# Side-chain swaps in an antibody Fv against a HicA family toxin

The target was a bacterial HicA family toxin from a type II toxin-antitoxin system: MTGMPVITSKIMIEFLSSLGFKQKRHKGSHKFFRHPDGRTTTVPDHKGEDLGRGITNKILKDAEVTINDFINWR

The starting binder was an antibody Fv: VH: EVQLVQSGAEVKKPGSSVKVSCKASGYTFTNIRIHWVRQAPGQGLEWIGEIYVGNGNTKYNQKFKDRATLTVDKSTSTAYMELSSLRSEDTAVYYCARHDILAPYFNLDVWGQGTLVTVSS VL: DIQMTQSPSSVSASVGDRVTITCKASQSVEDELAWYQQKPGKSPKLLIYKAGNLQSGVPSRFSDSGSGTDFTLTISSLQPEDFATYFCQQYRKRPLTFGGGTKVEIK

Binder residues carry the prefix H: for the heavy chain or L: for the light chain, and target residues have no prefix. Numbering runs sequentially along each chain rather than by an antibody scheme. All structures and effects came from computation, not from laboratory measurement.

The site comprised the strand and loop residues from R34 to R39, the loop residues G20, E64 and V65, and the helical residues L19 and D69. In the starting model, H:R33 formed a salt bridge with E64, as did L:E32 with R34. CDR-H3 lay against D37 and used its backbone to hydrogen-bond with H35 and R39. Each mutant was made from, and compared with, the best design so far, called the baseline.

1. L:D31G, in CDR-L1, was predicted to leave binding about the same. Neither the aspartate nor the glycine kept up a contact with the target, so removing the charged side chain apparently cost the interface little. The starting design remained the baseline.

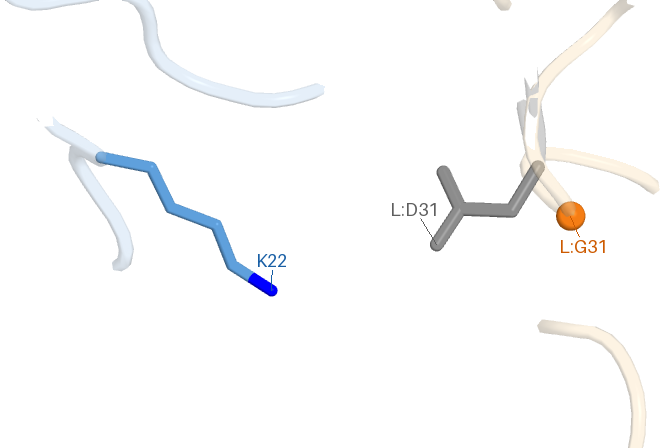
The L:D31G swap near target K22, with the old side chain in gray, the new one in orange and the target in blue. Here and below, any dashes link polar atoms that lie close in one sampled model; the discussion ignores those that don't recur across predictions.

2. The CDR-L3 mutant L:Y91I was predicted to bind more weakly. Tyrosine had rested against P36, a common pairing of an aromatic ring with proline. The mutant could not be placed reliably on the target, so the contacts of the isoleucine were unknown. The swap was dropped.

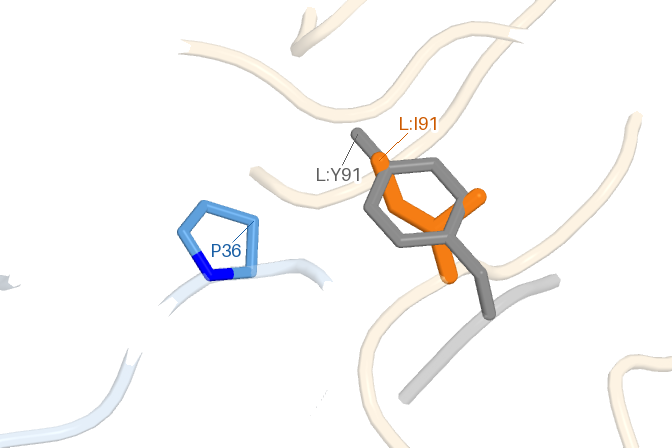
The L:Y91I swap beside target P36.

3. H:H99N, in CDR-H3, was predicted to diminish binding. Histidine had both hydrogen-bonded to D37 and packed against it. Asparagine can also donate a hydrogen bond, but it is shorter and has no ring. That may have mattered, although the mutant gave no trustworthy model of the complex in which to check. Histidine stayed.

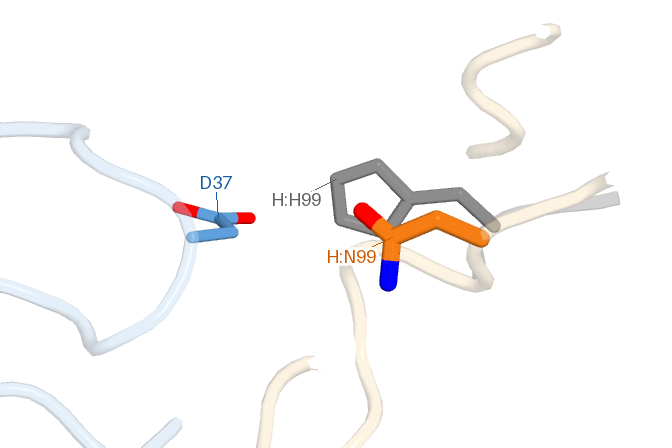
The H:H99N swap with target D37.

4. With H:Y52N in CDR-H2, the Fv was predicted to bind much more tightly. Tyrosine had lain against E64 and hydrogen-bonded to its backbone, whereas asparagine bonded to the glutamate side chain. A compact amide that donates to the carboxylate probably suited this acidic residue better than a bulky ring did. This mutant became the baseline.

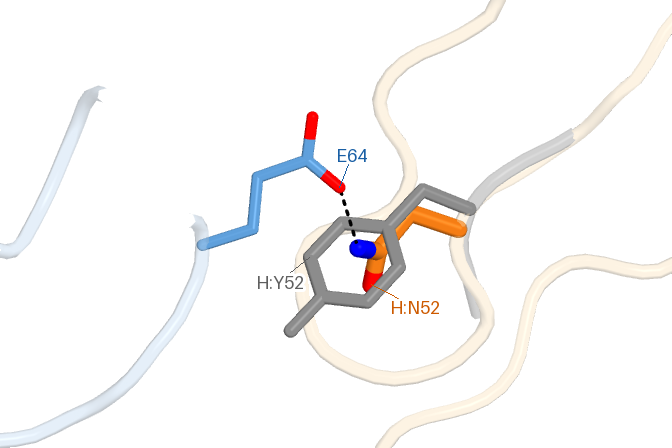
The H:Y52N swap next to target E64.

5. The CDR-H3 swap H:Y105L was predicted to weaken binding. Tyrosine and leucine both only grazed H35 and P36, so the contacts did not explain the loss. The tyrosine may have helped to support the shape of its own loop, and it was retained.

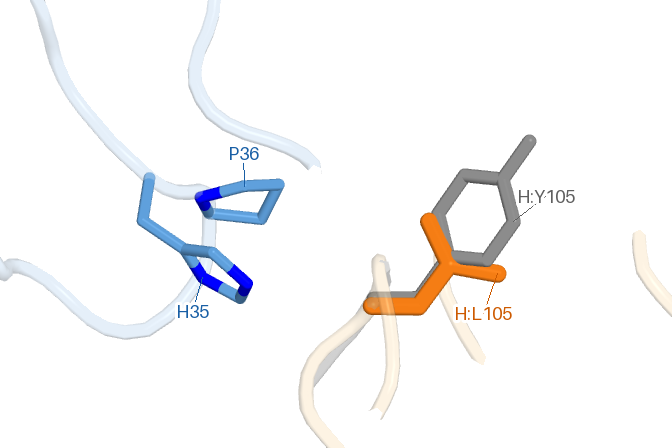
The H:Y105L swap with target H35 and P36.

6. H:N55R, in CDR-H2, made no appreciable difference to predicted binding. Asparagine had scarcely reached E64, while the longer arginine lay against K61 and E64 and hydrogen-bonded to the V65 backbone. The cost of ordering a flexible side chain, or of bringing its positive charge near K61, may have cancelled the benefit of these contacts. The baseline was unchanged.

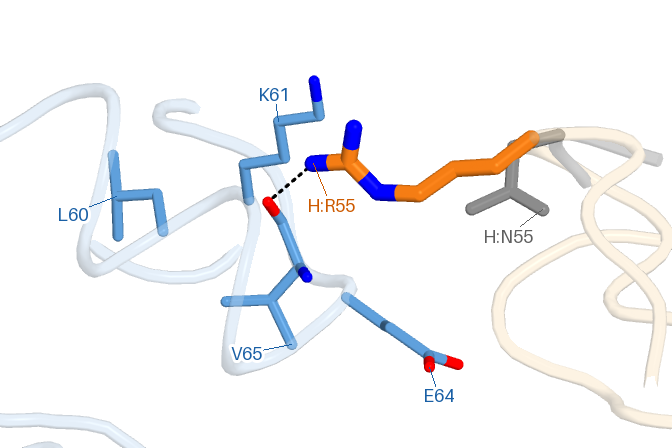
The H:N55R swap among target L60, K61, E64 and V65.

7. H:L102M, in CDR-H3, was predicted to boost binding. Leucine had only brushed L19 and V65, but methionine settled against both and against D69. Its longer, unbranched side chain seemed able to reach a largely hydrophobic patch that leucine could not cover. The swap was carried forward alongside H:Y52N.

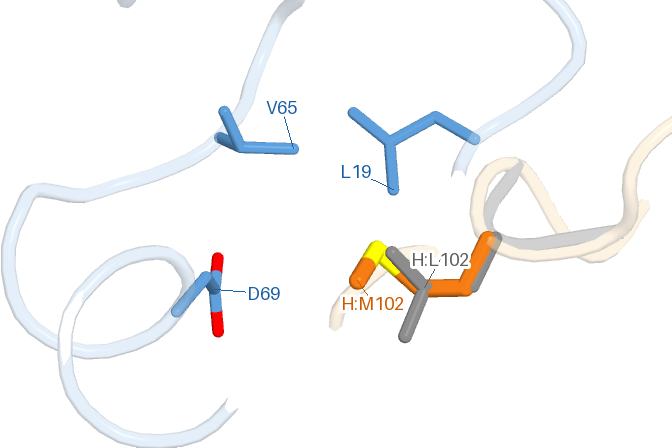
The H:L102M swap facing target L19, V65 and D69.

8. The H:Y105H mutant was predicted to bind more weakly and was set aside. Histidine kept a faint contact with H35 but lost the one with P36. Since leucine had kept both and also fared worse, that loss was unlikely to be the whole explanation. Neither a smaller ring nor an aliphatic side chain made up for tyrosine.

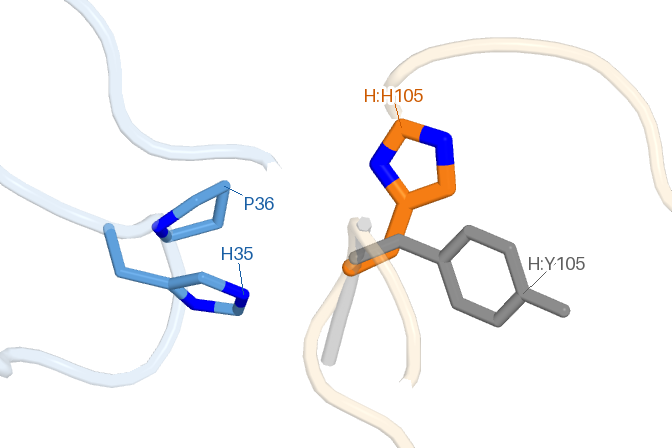
The H:Y105H swap near target H35 and P36.

9. H:M102T lowered predicted binding. Where methionine had packed against L19, V65 and D69, threonine made only a glancing contact with L19. The short, partly polar side chain presumably could not span the gap, which supported the idea that reach mattered here. Methionine remained in the baseline.

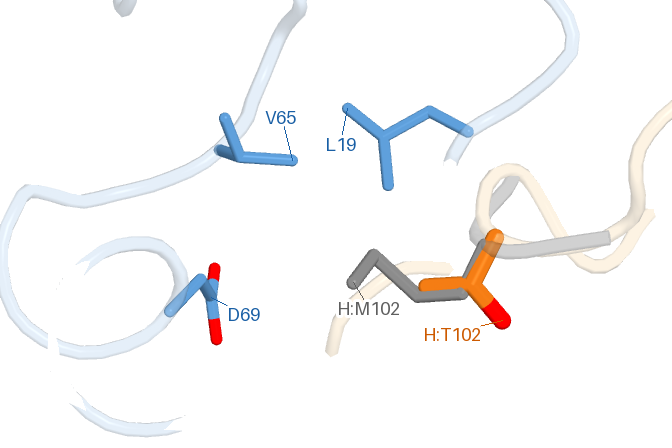
The H:M102T swap with target L19, V65 and D69.

10. With L:Y91L, the Fv was predicted to bind more tightly. Leucine touched P36 more lightly than tyrosine had, but H:F106 now packed against that proline. The smaller side chain may have made room for the heavy-chain ring. Its isomer isoleucine had fared worse on an earlier baseline, suggesting that shape counted as well as size. The baseline became H:Y52N/H:L102M/L:Y91L.

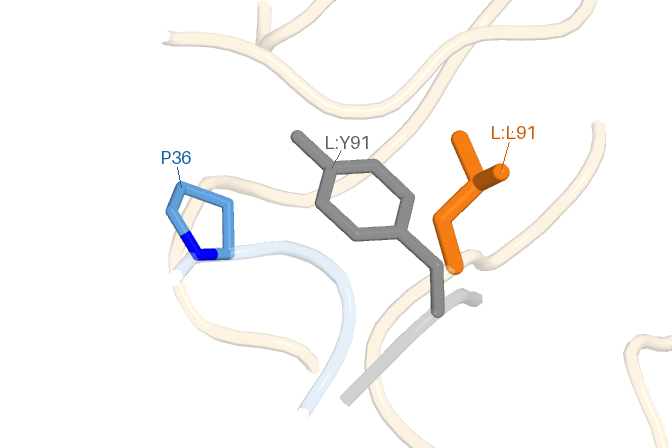
The L:Y91L swap beside target P36.

11. The CDR-H3 swap H:I101W was predicted to diminish binding sharply. Like isoleucine, tryptophan packed against R39 and E64 and hydrogen-bonded to R39 through its own backbone, and it even added a bond to the E64 backbone. These contacts did not account for the large loss. One possibility was that fitting the bulky indole strained the surrounding interface. Isoleucine was kept.

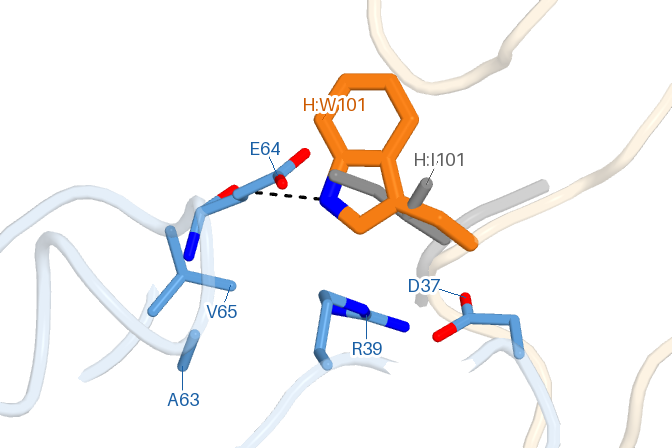
The H:I101W swap among target D37, R39, A63, E64 and V65.

12. The CDR-L3 mutant L:R92A was predicted to bind about as well as the baseline. The arginine had hydrogen-bonded to R34 through its backbone while holding a positive charge close to that of R34. Alanine removed the like charge but also lost the bond, leaving only a light touch. The two effects may have offset each other, and the swap was not adopted.

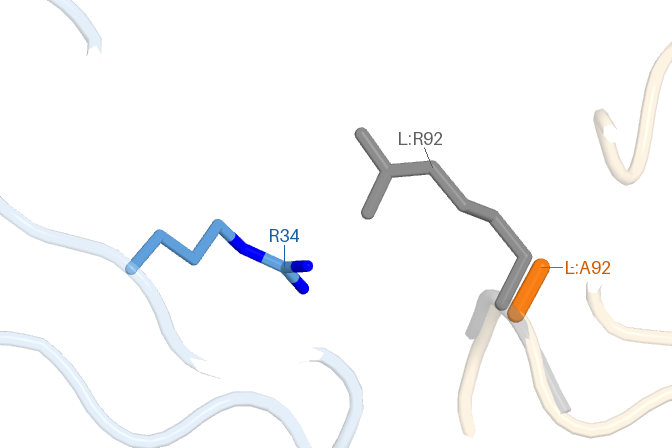
The L:R92A swap next to target R34.

13. H:P104R, in CDR-H3, was predicted to reduce binding. Proline had skimmed L19, G20, H35 and P36, whereas arginine lay against G20 and hydrogen-bonded to the S17 backbone. Proline restricts backbone rotation, so it may have held the loop in a useful shape, a role that the new contacts could not replace. It stayed in the baseline.

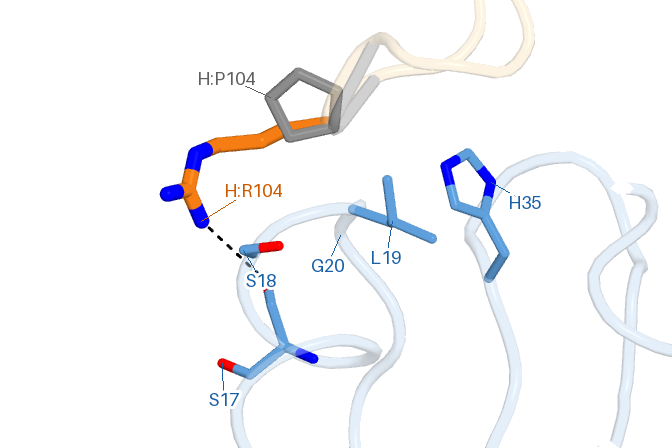
The H:P104R swap with target S17, S18, L19, G20 and H35.

14. The L:L91V mutant was predicted to bind more weakly. Valine made marginal contact with P36, as leucine had, and also with R34, while the neighbouring L:R92 gained packing against R34. Nothing in these contacts clearly explained the loss. However, valine and isoleucine both branch at the beta carbon, and bulk so close to the backbone may have fitted this position poorly. Leucine was retained.

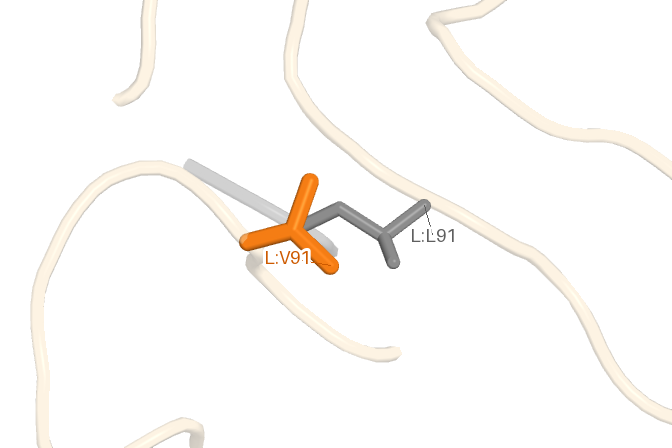
The L:L91V swap, with no target residue near enough to be drawn.

15. H:M102K was predicted to diminish binding. Lysine formed a salt bridge with D69 but gave up the packing that methionine had made against L19, V65 and D69. Taken with leucine and threonine, this suggested that the position needed both length and a nonpolar tip. A salt bridge often gains little once the cost of stripping water from its charges is paid. The swap was discarded.

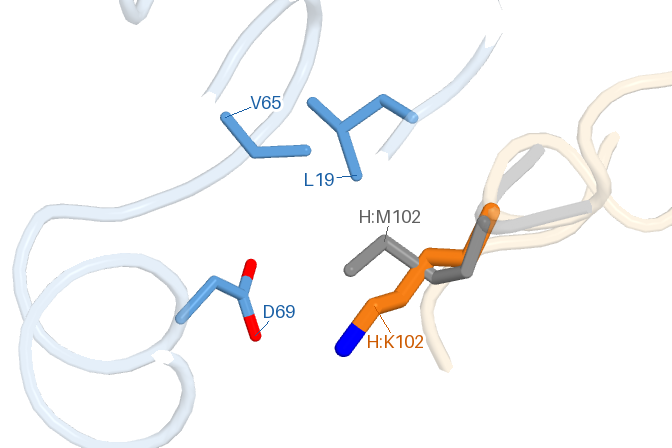
The H:M102K swap facing target L19, V65 and D69.

16. With H:F106N in CDR-H3, the Fv was predicted to bind far more weakly. Asparagine still lay against P36 and D37 and added a hydrogen bond to the P36 backbone, while L:E30 gained a salt bridge with K24. These polar additions apparently could not replace the broad, nonpolar face of the phenylalanine ring. The baseline kept H:F106.

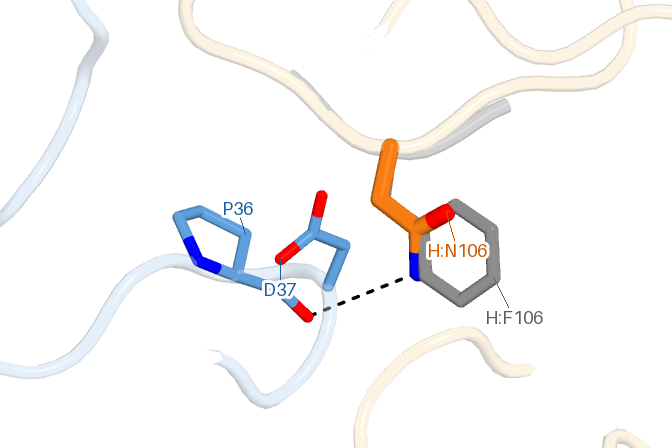
The H:F106N swap beside target P36 and D37.

17. H:N52Y, which restored the starting residue, was predicted to weaken binding. Tyrosine again leaned on E64 and bonded to its backbone, at the expense of the hydrogen bond from asparagine to the side chain. The preference for asparagine therefore held with H:M102 and L:L91 in place, and the baseline did not change.

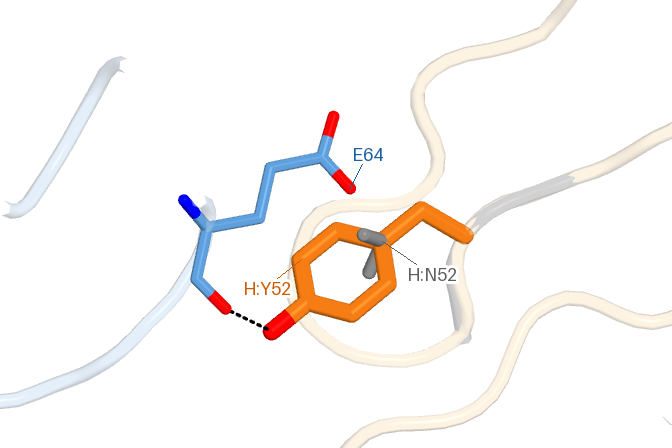
The H:N52Y swap with target E64.

18. The H:N52F mutant was predicted to bind more weakly. Phenylalanine packed against E64 but had no side-chain donor for a hydrogen bond. Both aromatic residues thus ranked below asparagine, consistent with a bond to the carboxylate being worth more than a ring laid against the glutamate. Asparagine was kept.

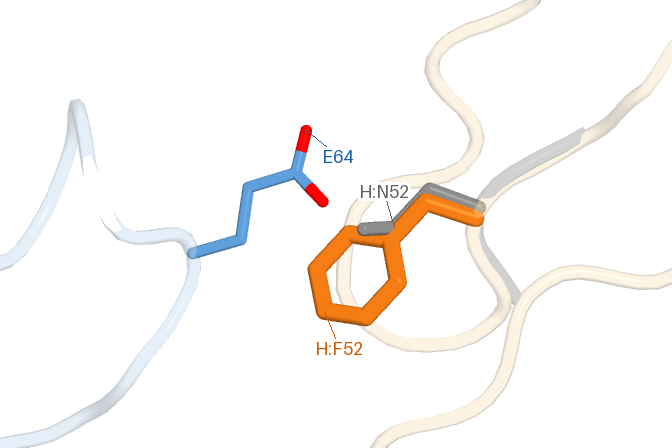
The H:N52F swap next to target E64.

The best design overall was H:Y52N/H:L102M/L:Y91L. It was predicted to bind much more tightly than the starting Fv, and its interface was modelled with confidence.

Its sequence was: VH: EVQLVQSGAEVKKPGSSVKVSCKASGYTFTNIRIHWVRQAPGQGLEWIGEINVGNGNTKYNQKFKDRATLTVDKSTSTAYMELSSLRSEDTAVYYCARHDIMAPYFNLDVWGQGTLVTVSS VL: DIQMTQSPSSVSASVGDRVTITCKASQSVEDELAWYQQKPGKSPKLLIYKAGNLQSGVPSRFSDSGSGTDFTLTISSLQPEDFATYFCQQLRKRPLTFGGGTKVEIK

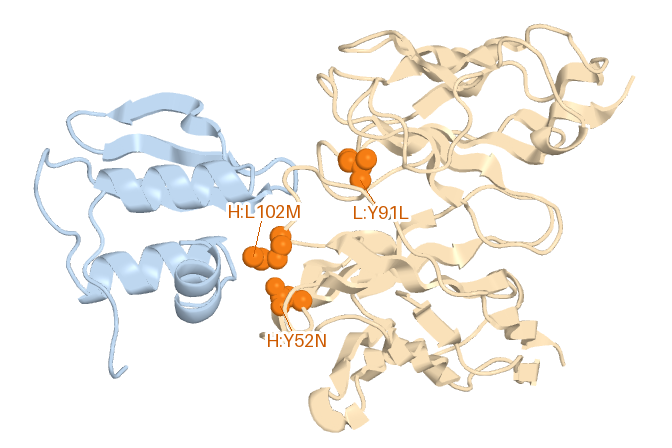
The whole final complex, with the target in pale blue, the binder in pale orange and the side chains that differ from the start as orange spheres.

Against this target, the predictions favored a binder that met the acidic residues with well-placed polar partners. E64 took a hydrogen bond from the small amide of H:N52 and a salt bridge from H:R33, while D37 was held by H:H99 and, at its backbone, by L:R94. The salt bridge from L:E32 to R34 and the backbone hydrogen bonds from H:I101, H:A103 and L:R92 completed the polar network, although not all of these were probed by a swap.

For the nonpolar surfaces, the predictions favored a long, flexible, uncharged methionine at H:102 to reach L19 and V65, and phenylalanine at H:106 to cover P36 and D37. Leucine was preferred at L:91, and the moderate bulk of isoleucine at H:101. H:P104 and H:Y105 were worth keeping even though they hardly touched the target.

The models disfavored aromatic rings at H:52, asparagine at H:99, short or charged side chains at H:102 and beta-branched ones at L:91. The largest predicted losses came from tryptophan at H:101 and asparagine at H:106, although each added a hydrogen bond. An extra contact appeared to help only when the size, shape and polarity of the side chain also suited its surroundings.